# Nanobody mutations against a Pseudomonas DUF2783 domain-containing protein

Target sequence: MPSEYSLSDVLDRMYQNQLSLEAALMELTLHVEAHGHADVGNNVRGALETIGENAGHIKQGLARLKKLP

Starting nanobody, numbered sequentially along the chain: QVQLQESGGGLVQAGGSLRLSCAASGRTFLILMMGWFRKAPGKEREFVAAINLITRKIYYADSVKGRFAFSRDNAKNTVYLQMNSLKPEDTAVYYCVASRDHDIDYDDDDEYNYWGQGTQVTVSS

A model of the two together, with the target as the first chain:
Amino acid sequence: MPSEYSLSDVLDRMYQNQLSLEAALMELTLHVEAHGHADVGNNVRGALETIGENAGHIKQGLARLKKLP
Amino acid sequence: QVQLQESGGGLVQAGGSLRLSCAASGRTFLILMMGWFRKAPGKEREFVAAINLITRKIYYADSVKGRFAFSRDNAKNTVYLQMNSLKPEDTAVYYCVASRDHDIDYDDDDEYNYWGQGTQVTVSS
Repeated sequence: MPSEYSLSDVLDRMYQNQLSLEAALMELTLHVEAHGHADVGNNVRGALETIGENAGHIKQGLARLKKLP
Repeated sequence: QVQLQESGGGLVQAGGSLRLSCAASGRTFLILMMGWFRKAPGKEREFVAAINLITRKIYYADSVKGRFAFSRDNAKNTVYLQMNSLKPEDTAVYYCVASRDHDIDYDDDDEYNYWGQGTQVTVSS
């Protein structure tokens, strides 16, 4: 593993980082919404929806790259 | 690491109601999608309901629309499935599920990373 990094391995790590960032943003979003800032929360959720749509395409591409025996 | 624990299953007469709960523990901040699947003897696993935690959109299988209601307690990392007007056909083991990804095919069981142990719901005629 440390001696070789394929393109699919790199992209998978980037995808996992993106998922972690989205989760972190939601923790902050829930906090600000609980403190009366629903408008800020709605804006973040809208941005995350777009990021998620792109992440879905990335996930499908990664599955195809790993599908071959 | 995320653990899911279901509760609230049991025996109920047709037309009755039950409320299922699913508590998430561990690294729960990773969860962006939560839902319920069920497995009846002799049948394949079936989607019941799910919530996208980003958009707050809730999805239901056609067979349960209007009878089941999905809700979430954000403060407790807990989701609920209120099951009303229960039928014998609803008899199954109900599984709480969760995903790290919020843009998934919500009715595809392969899209969910975490599964609970299941809780039995039995609806007598």

Nothing was measured; all structures and effects on binding were computed.

## R56Y and D103G

Once R56Y and D103G were in the sequence, predicted affinity was much higher. In CDR2, R56 had pressed against the like-charged target R45; tyrosine kept the packing and added a hydrogen bond, plausibly relieving repulsion. In CDR3, glycine gave up D103's hydrogen bond to the backbone of target E53 and only grazed the helix. Their separate contributions were unresolved, and the pair became the reference.

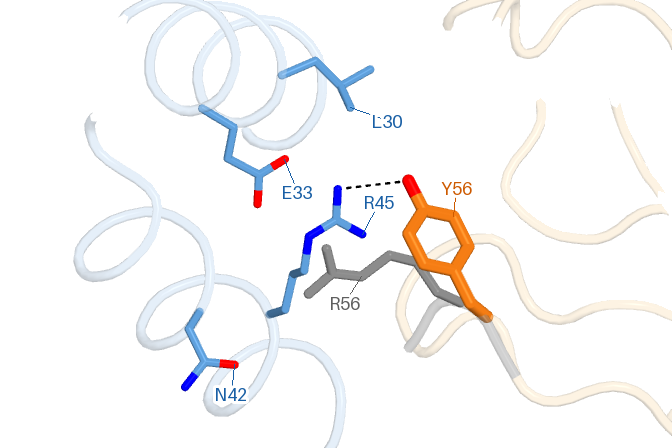
R56Y near target R45, with the old side chain gray, the new one orange and target residues blue. Throughout, dashed lines are the polar contacts of just the one model drawn; a bond that most other predictions lack is treated as absent in the text.

## I54V and G103S

With I54V and G103S, the binder was expected to bind less tightly than the reference. In CDR2, valine preserved isoleucine's contacts with target M26, R45 and L48, while serine settled against target G52. The contacts offered no clear explanation, and neither mutation was kept.

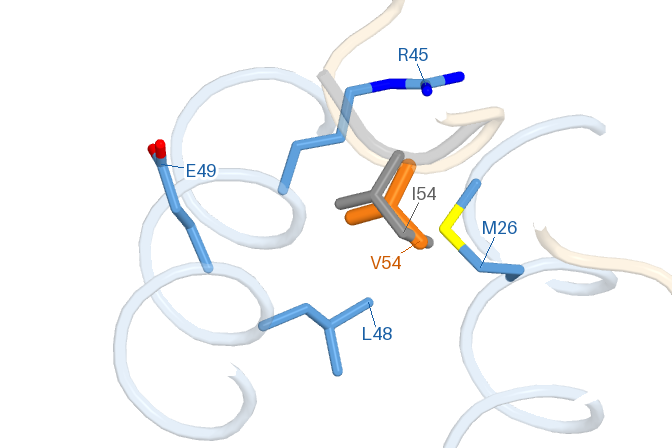
I54V beside target M26, R45 and L48.

## F29I and G103A

This step combined F29I and G103A, and the modelled hold on the target loosened. In CDR1, isoleucine still touched target A23 and E27. Alanine met target G52 and made a backbone hydrogen bond to target K59, but binder E111 lost its salt bridge to that lysine. A side chain at 103 may have displaced CDR3. Both mutations were dropped.

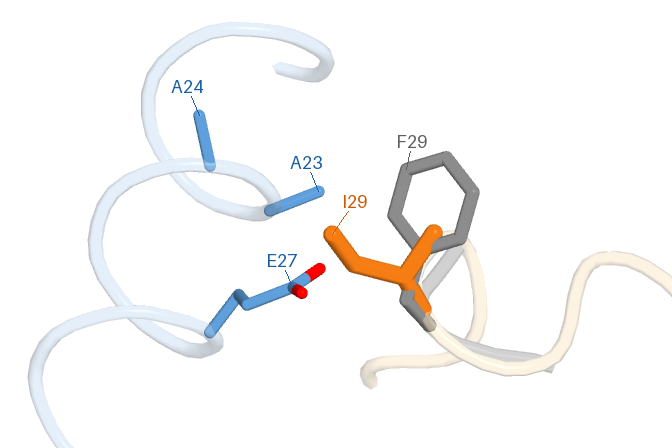
F29I beside target A23 and E27.

## I54E

Relative to the reference, I54E sharply lowered predicted affinity and was discarded. It put a carboxylate against the hydrophobic target residues M26 and L48, near the like-charged target E22. Binder L32 also lost its packing on E22 and M26. Charge repulsion and the cost of burying an acid were the likely causes.

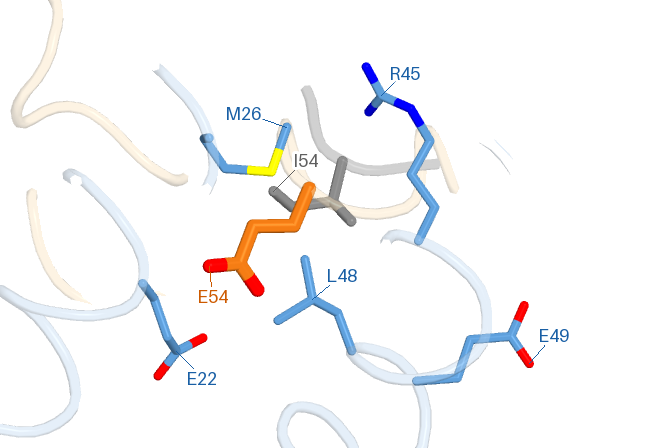
I54E among target E22, M26, R45 and L48.

## I54V and D105L

Once I54V and D105L were introduced, computed affinity rose. Valine again retained isoleucine's contacts, and CDR3 position 105 had no lasting target contact as either residue. Elsewhere, binder H102 gained a hydrogen bond to the backbone of target L48 and packing on G52. Binder E111 bonded to target Q60, although binder D101 lost a salt bridge to K59. Any benefit therefore seemed indirect. This design became the reference.

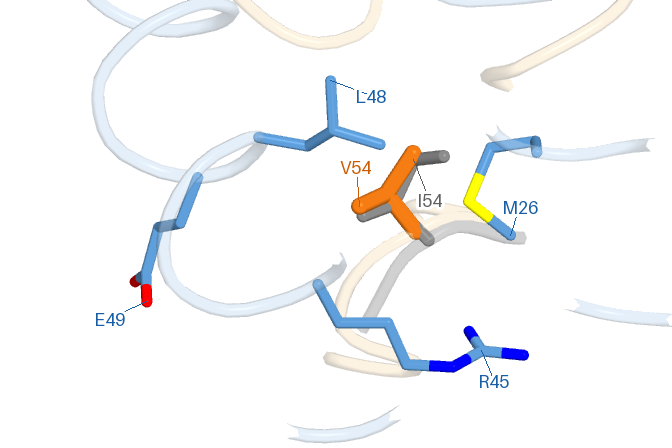
I54V with target M26, R45, L48 and E49.

## L32Y and R100P

With L32Y and R100P, weaker binding was expected, and the reference stood. In CDR1, tyrosine kept leucine's contact with target M26 but exchanged E22 for A23. In CDR3, R100 had hydrogen-bonded to target Q16 and S20 and lain against L19; proline, which has no donor, merely brushed L19. Those lost bonds were a plausible cause, though tyrosine may have contributed.

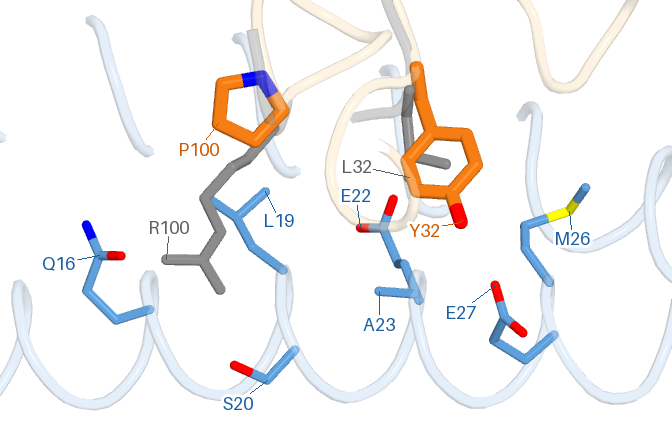
L32Y and R100P along target Q16, L19, S20, A23 and M26.

## V54I

The mutation here was the reversion V54I, and the predicted hold became looser. Local contacts were unchanged, but binder R100, H102 and E111 lost contacts with target Q16, G52 and Q60, respectively, while binder D101 regained its salt bridge. This isolated a preference for valine in this background, perhaps because its smaller size let CDR3 seat better. V54 stayed.

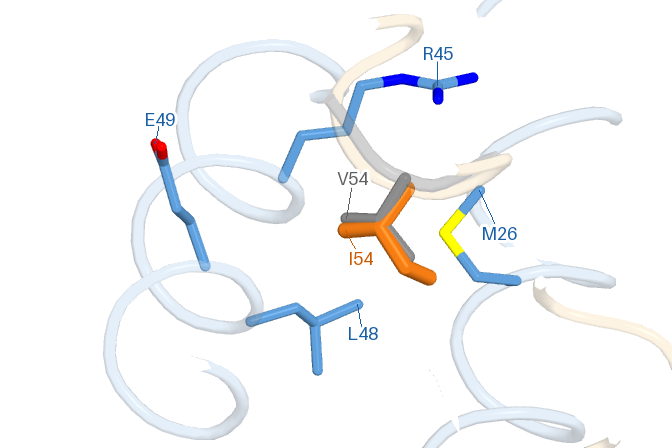
V54I beside target M26, R45 and L48.

## L30V and D101Y

Against the reference, L30V and D101Y greatly reduced predicted affinity. CDR1 position 30 only skimmed target A23 with either side chain. In CDR3, D101 had hydrogen-bonded to target Y15 and nestled against Y15, L19 and A55; tyrosine lay on A55 and G56 instead. Losing the Y15 bond probably mattered most, though the pairing left that uncertain. Neither was retained.

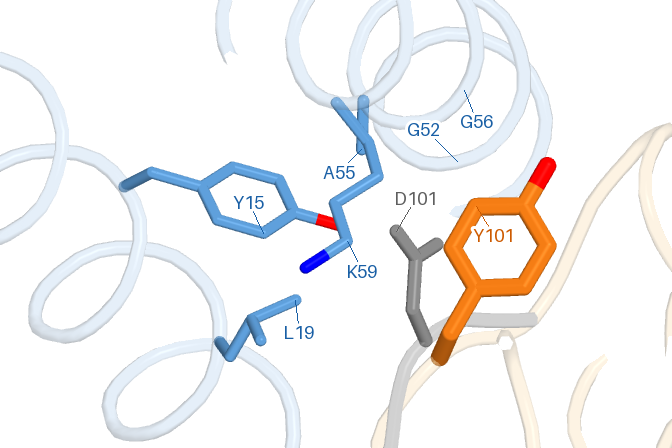
D101Y near target Y15, L19, A55 and G56.

## L32I and E111Q

Once L32I and E111Q were present, modelled affinity was far lower, so both were set aside. Isoleucine kept target M26 but lost E22. In CDR3, neutral glutamine still hydrogen-bonded to target K59, but lacked glutamate's salt bridge and its bond to target Q60. Either the altered branching or the missing charge could have been responsible.

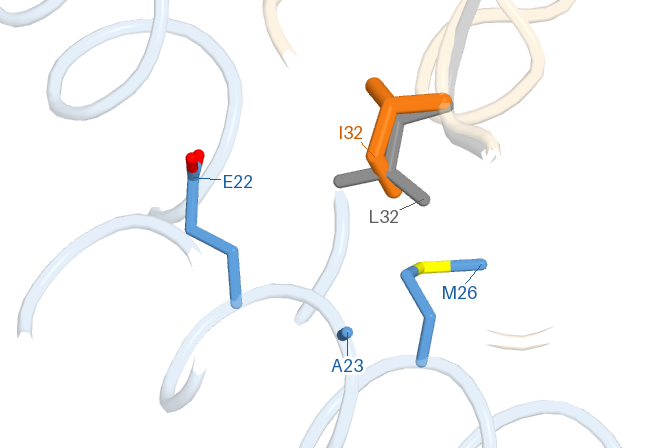
L32I beside target E22 and M26.

## V54T and T55V

With V54T and T55V in CDR2, the binder was expected to bind far less tightly. Threonine kept the backbone hydrogen bond to target R45 but packed only on M26, while V55 added target L48 to the existing E49 contact. Binder L32 lost its packing and Y56 its hydrogen bond. A hydroxyl at 54 may have suited the hydrophobic patch poorly. The reference was unchanged.

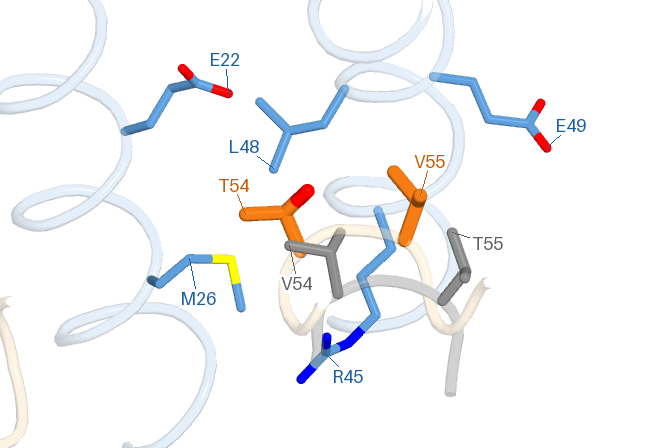
V54T and T55V near target M26, R45, L48 and E49.

## V54Y and R100W

This step paired V54Y with R100W, and the computed hold was much looser. Neither new residue could be placed reliably, so contacts could not explain the result. Tyrosine may have been too large for valine's site, and tryptophan could hardly reproduce arginine's bonds to target Q16 and S20. Both were discarded.

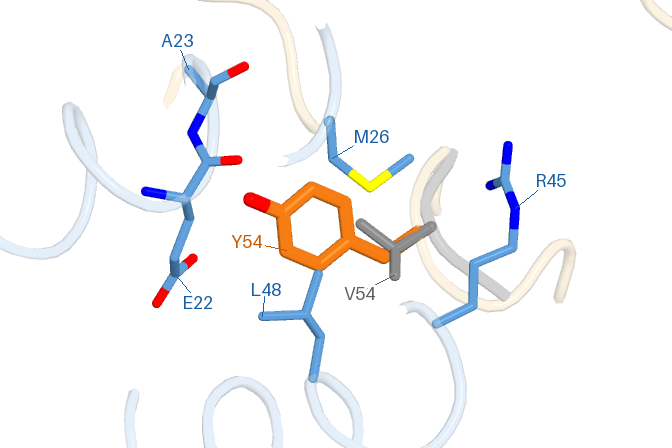
V54Y with target E22, M26, R45 and L48.

## D101F

Compared with the reference, D101F lowered predicted affinity steeply and was not kept. Like tyrosine, phenylalanine rested on target A55 and G56, abandoning Y15 and L19; binder E111 again lost target Q60. This single mutation showed that an aromatic replacement sufficed for the drop, suggesting that the site needed a compact hydrogen-bond acceptor.

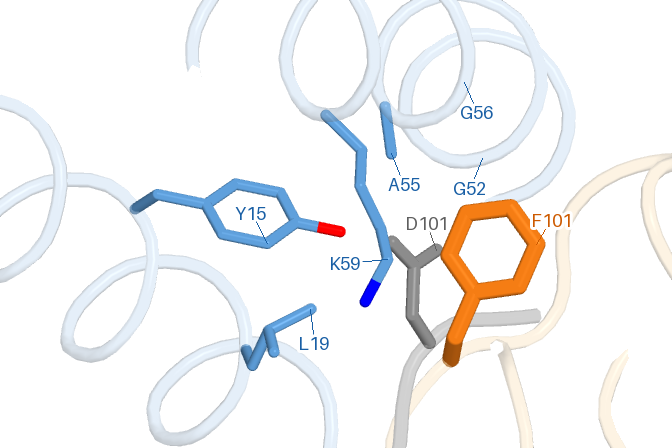
D101F near target Y15, L19, A55 and G56.

## F29L and R100K

Once F29L and R100K were in place, predicted affinity fell far below the reference. Leucine only grazed target A23 and E27, where phenylalanine had packed. Lysine retained target Q16 and L19 but missed S20, suggesting that positive charge could not substitute for arginine's broader hydrogen bonding. Blame could not be divided, and both were dropped.

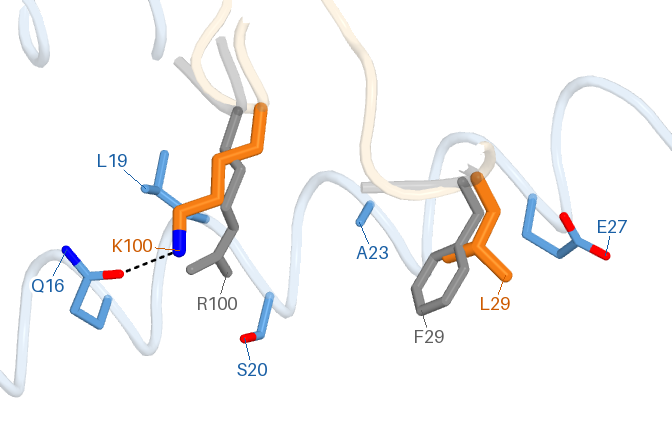
F29L and R100K along target Q16, L19, S20, A23 and E27.

## G103L and E111L

With G103L and E111L, much weaker binding was expected. L103 made only glancing contact with target G52, G56 and K59. L111 surrendered glutamate's salt bridge and hydrogen bonds to target K59 and Q60. Hydrophobic bulk apparently gained little to offset those polar losses, and neither mutation went forward.

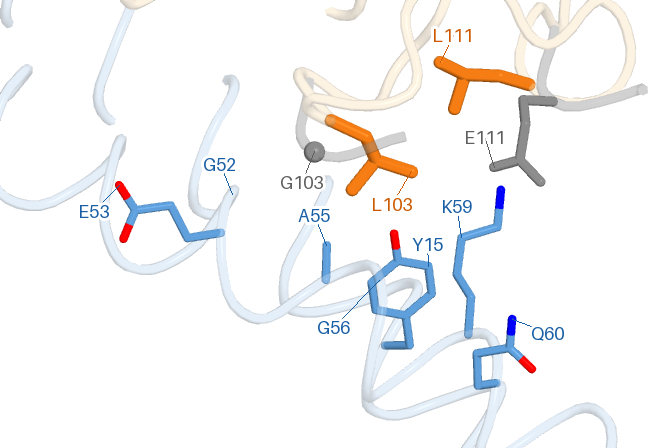
G103L and E111L near target G52, G56, K59 and Q60.

## N113D

The mutation was N113D in CDR3, and the predicted hold tightened. Asparagine had made no stable target contact; aspartate lightly touched target K59, while binder E111 lost its salt bridge there. Extra negative charge near the lysine may have helped, but the contacts did not clearly account for the gain. This design became the reference.

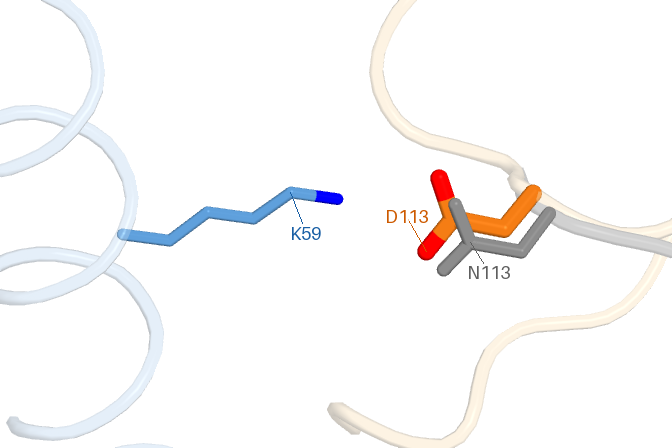
N113D near target K59.

## F29Y

With the reference as baseline, F29Y left predicted affinity about the same. Tyrosine remained against target E27 but lost A23, and its hydroxyl added no hydrogen bond to the target. Either aromatic ring appeared acceptable, and F29 was retained.

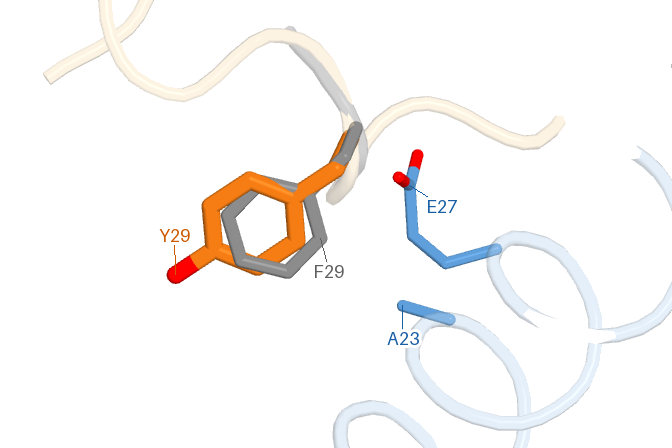
F29Y beside target A23 and E27.

## The resulting design and the target's preferences

The best design carried I54V, R56Y, D103G, D105L and N113D. It was predicted to bind far more tightly than the starting nanobody, with a confidently modelled interface.

Final sequence: QVQLQESGGGLVQAGGSLRLSCAASGRTFLILMMGWFRKAPGKEREFVAAINLVTYKIYYADSVKGRFAFSRDNAKNTVYLQMNSLKPEDTAVYYCVASRDHGILYDDDDEYDYWGQGTQVTVSS

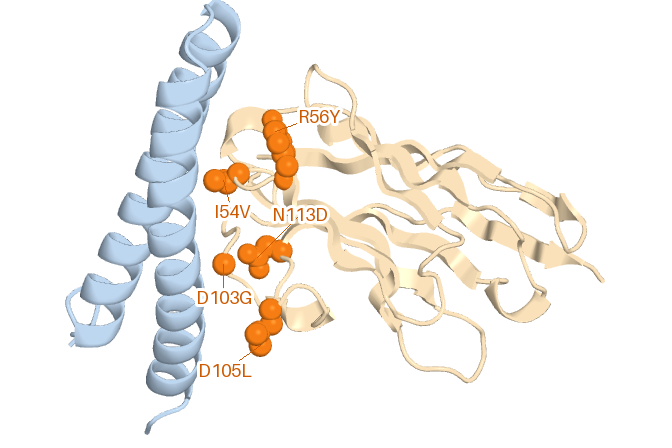
The final complex, with target pale blue, binder pale orange and side chains differing from the start as orange spheres.

On this helical surface, the predictions favored a small hydrophobic residue at binder position 54, against target M26 and L48, with L32 also covering M26 and an aromatic at 29 against target E27. Beside target R45, they favored tyrosine over arginine at 56, though that mutation was never made alone.

In CDR3, they favored precise polar partners: R100 for target Q16 and S20, D101 for target Y15, H102 for target E22 and the L48 backbone, and acids at 111 and 113 near target K59. Glycine at 103 and leucine at 105 accompanied gains without being isolated.

The clearest things to avoid were an acid at 54 and an aromatic at 101. Evidence from paired mutations also argued against polar or bulky residues at 54, replacing L32 or R100, adding a side chain at 103, and removing the charge at 111.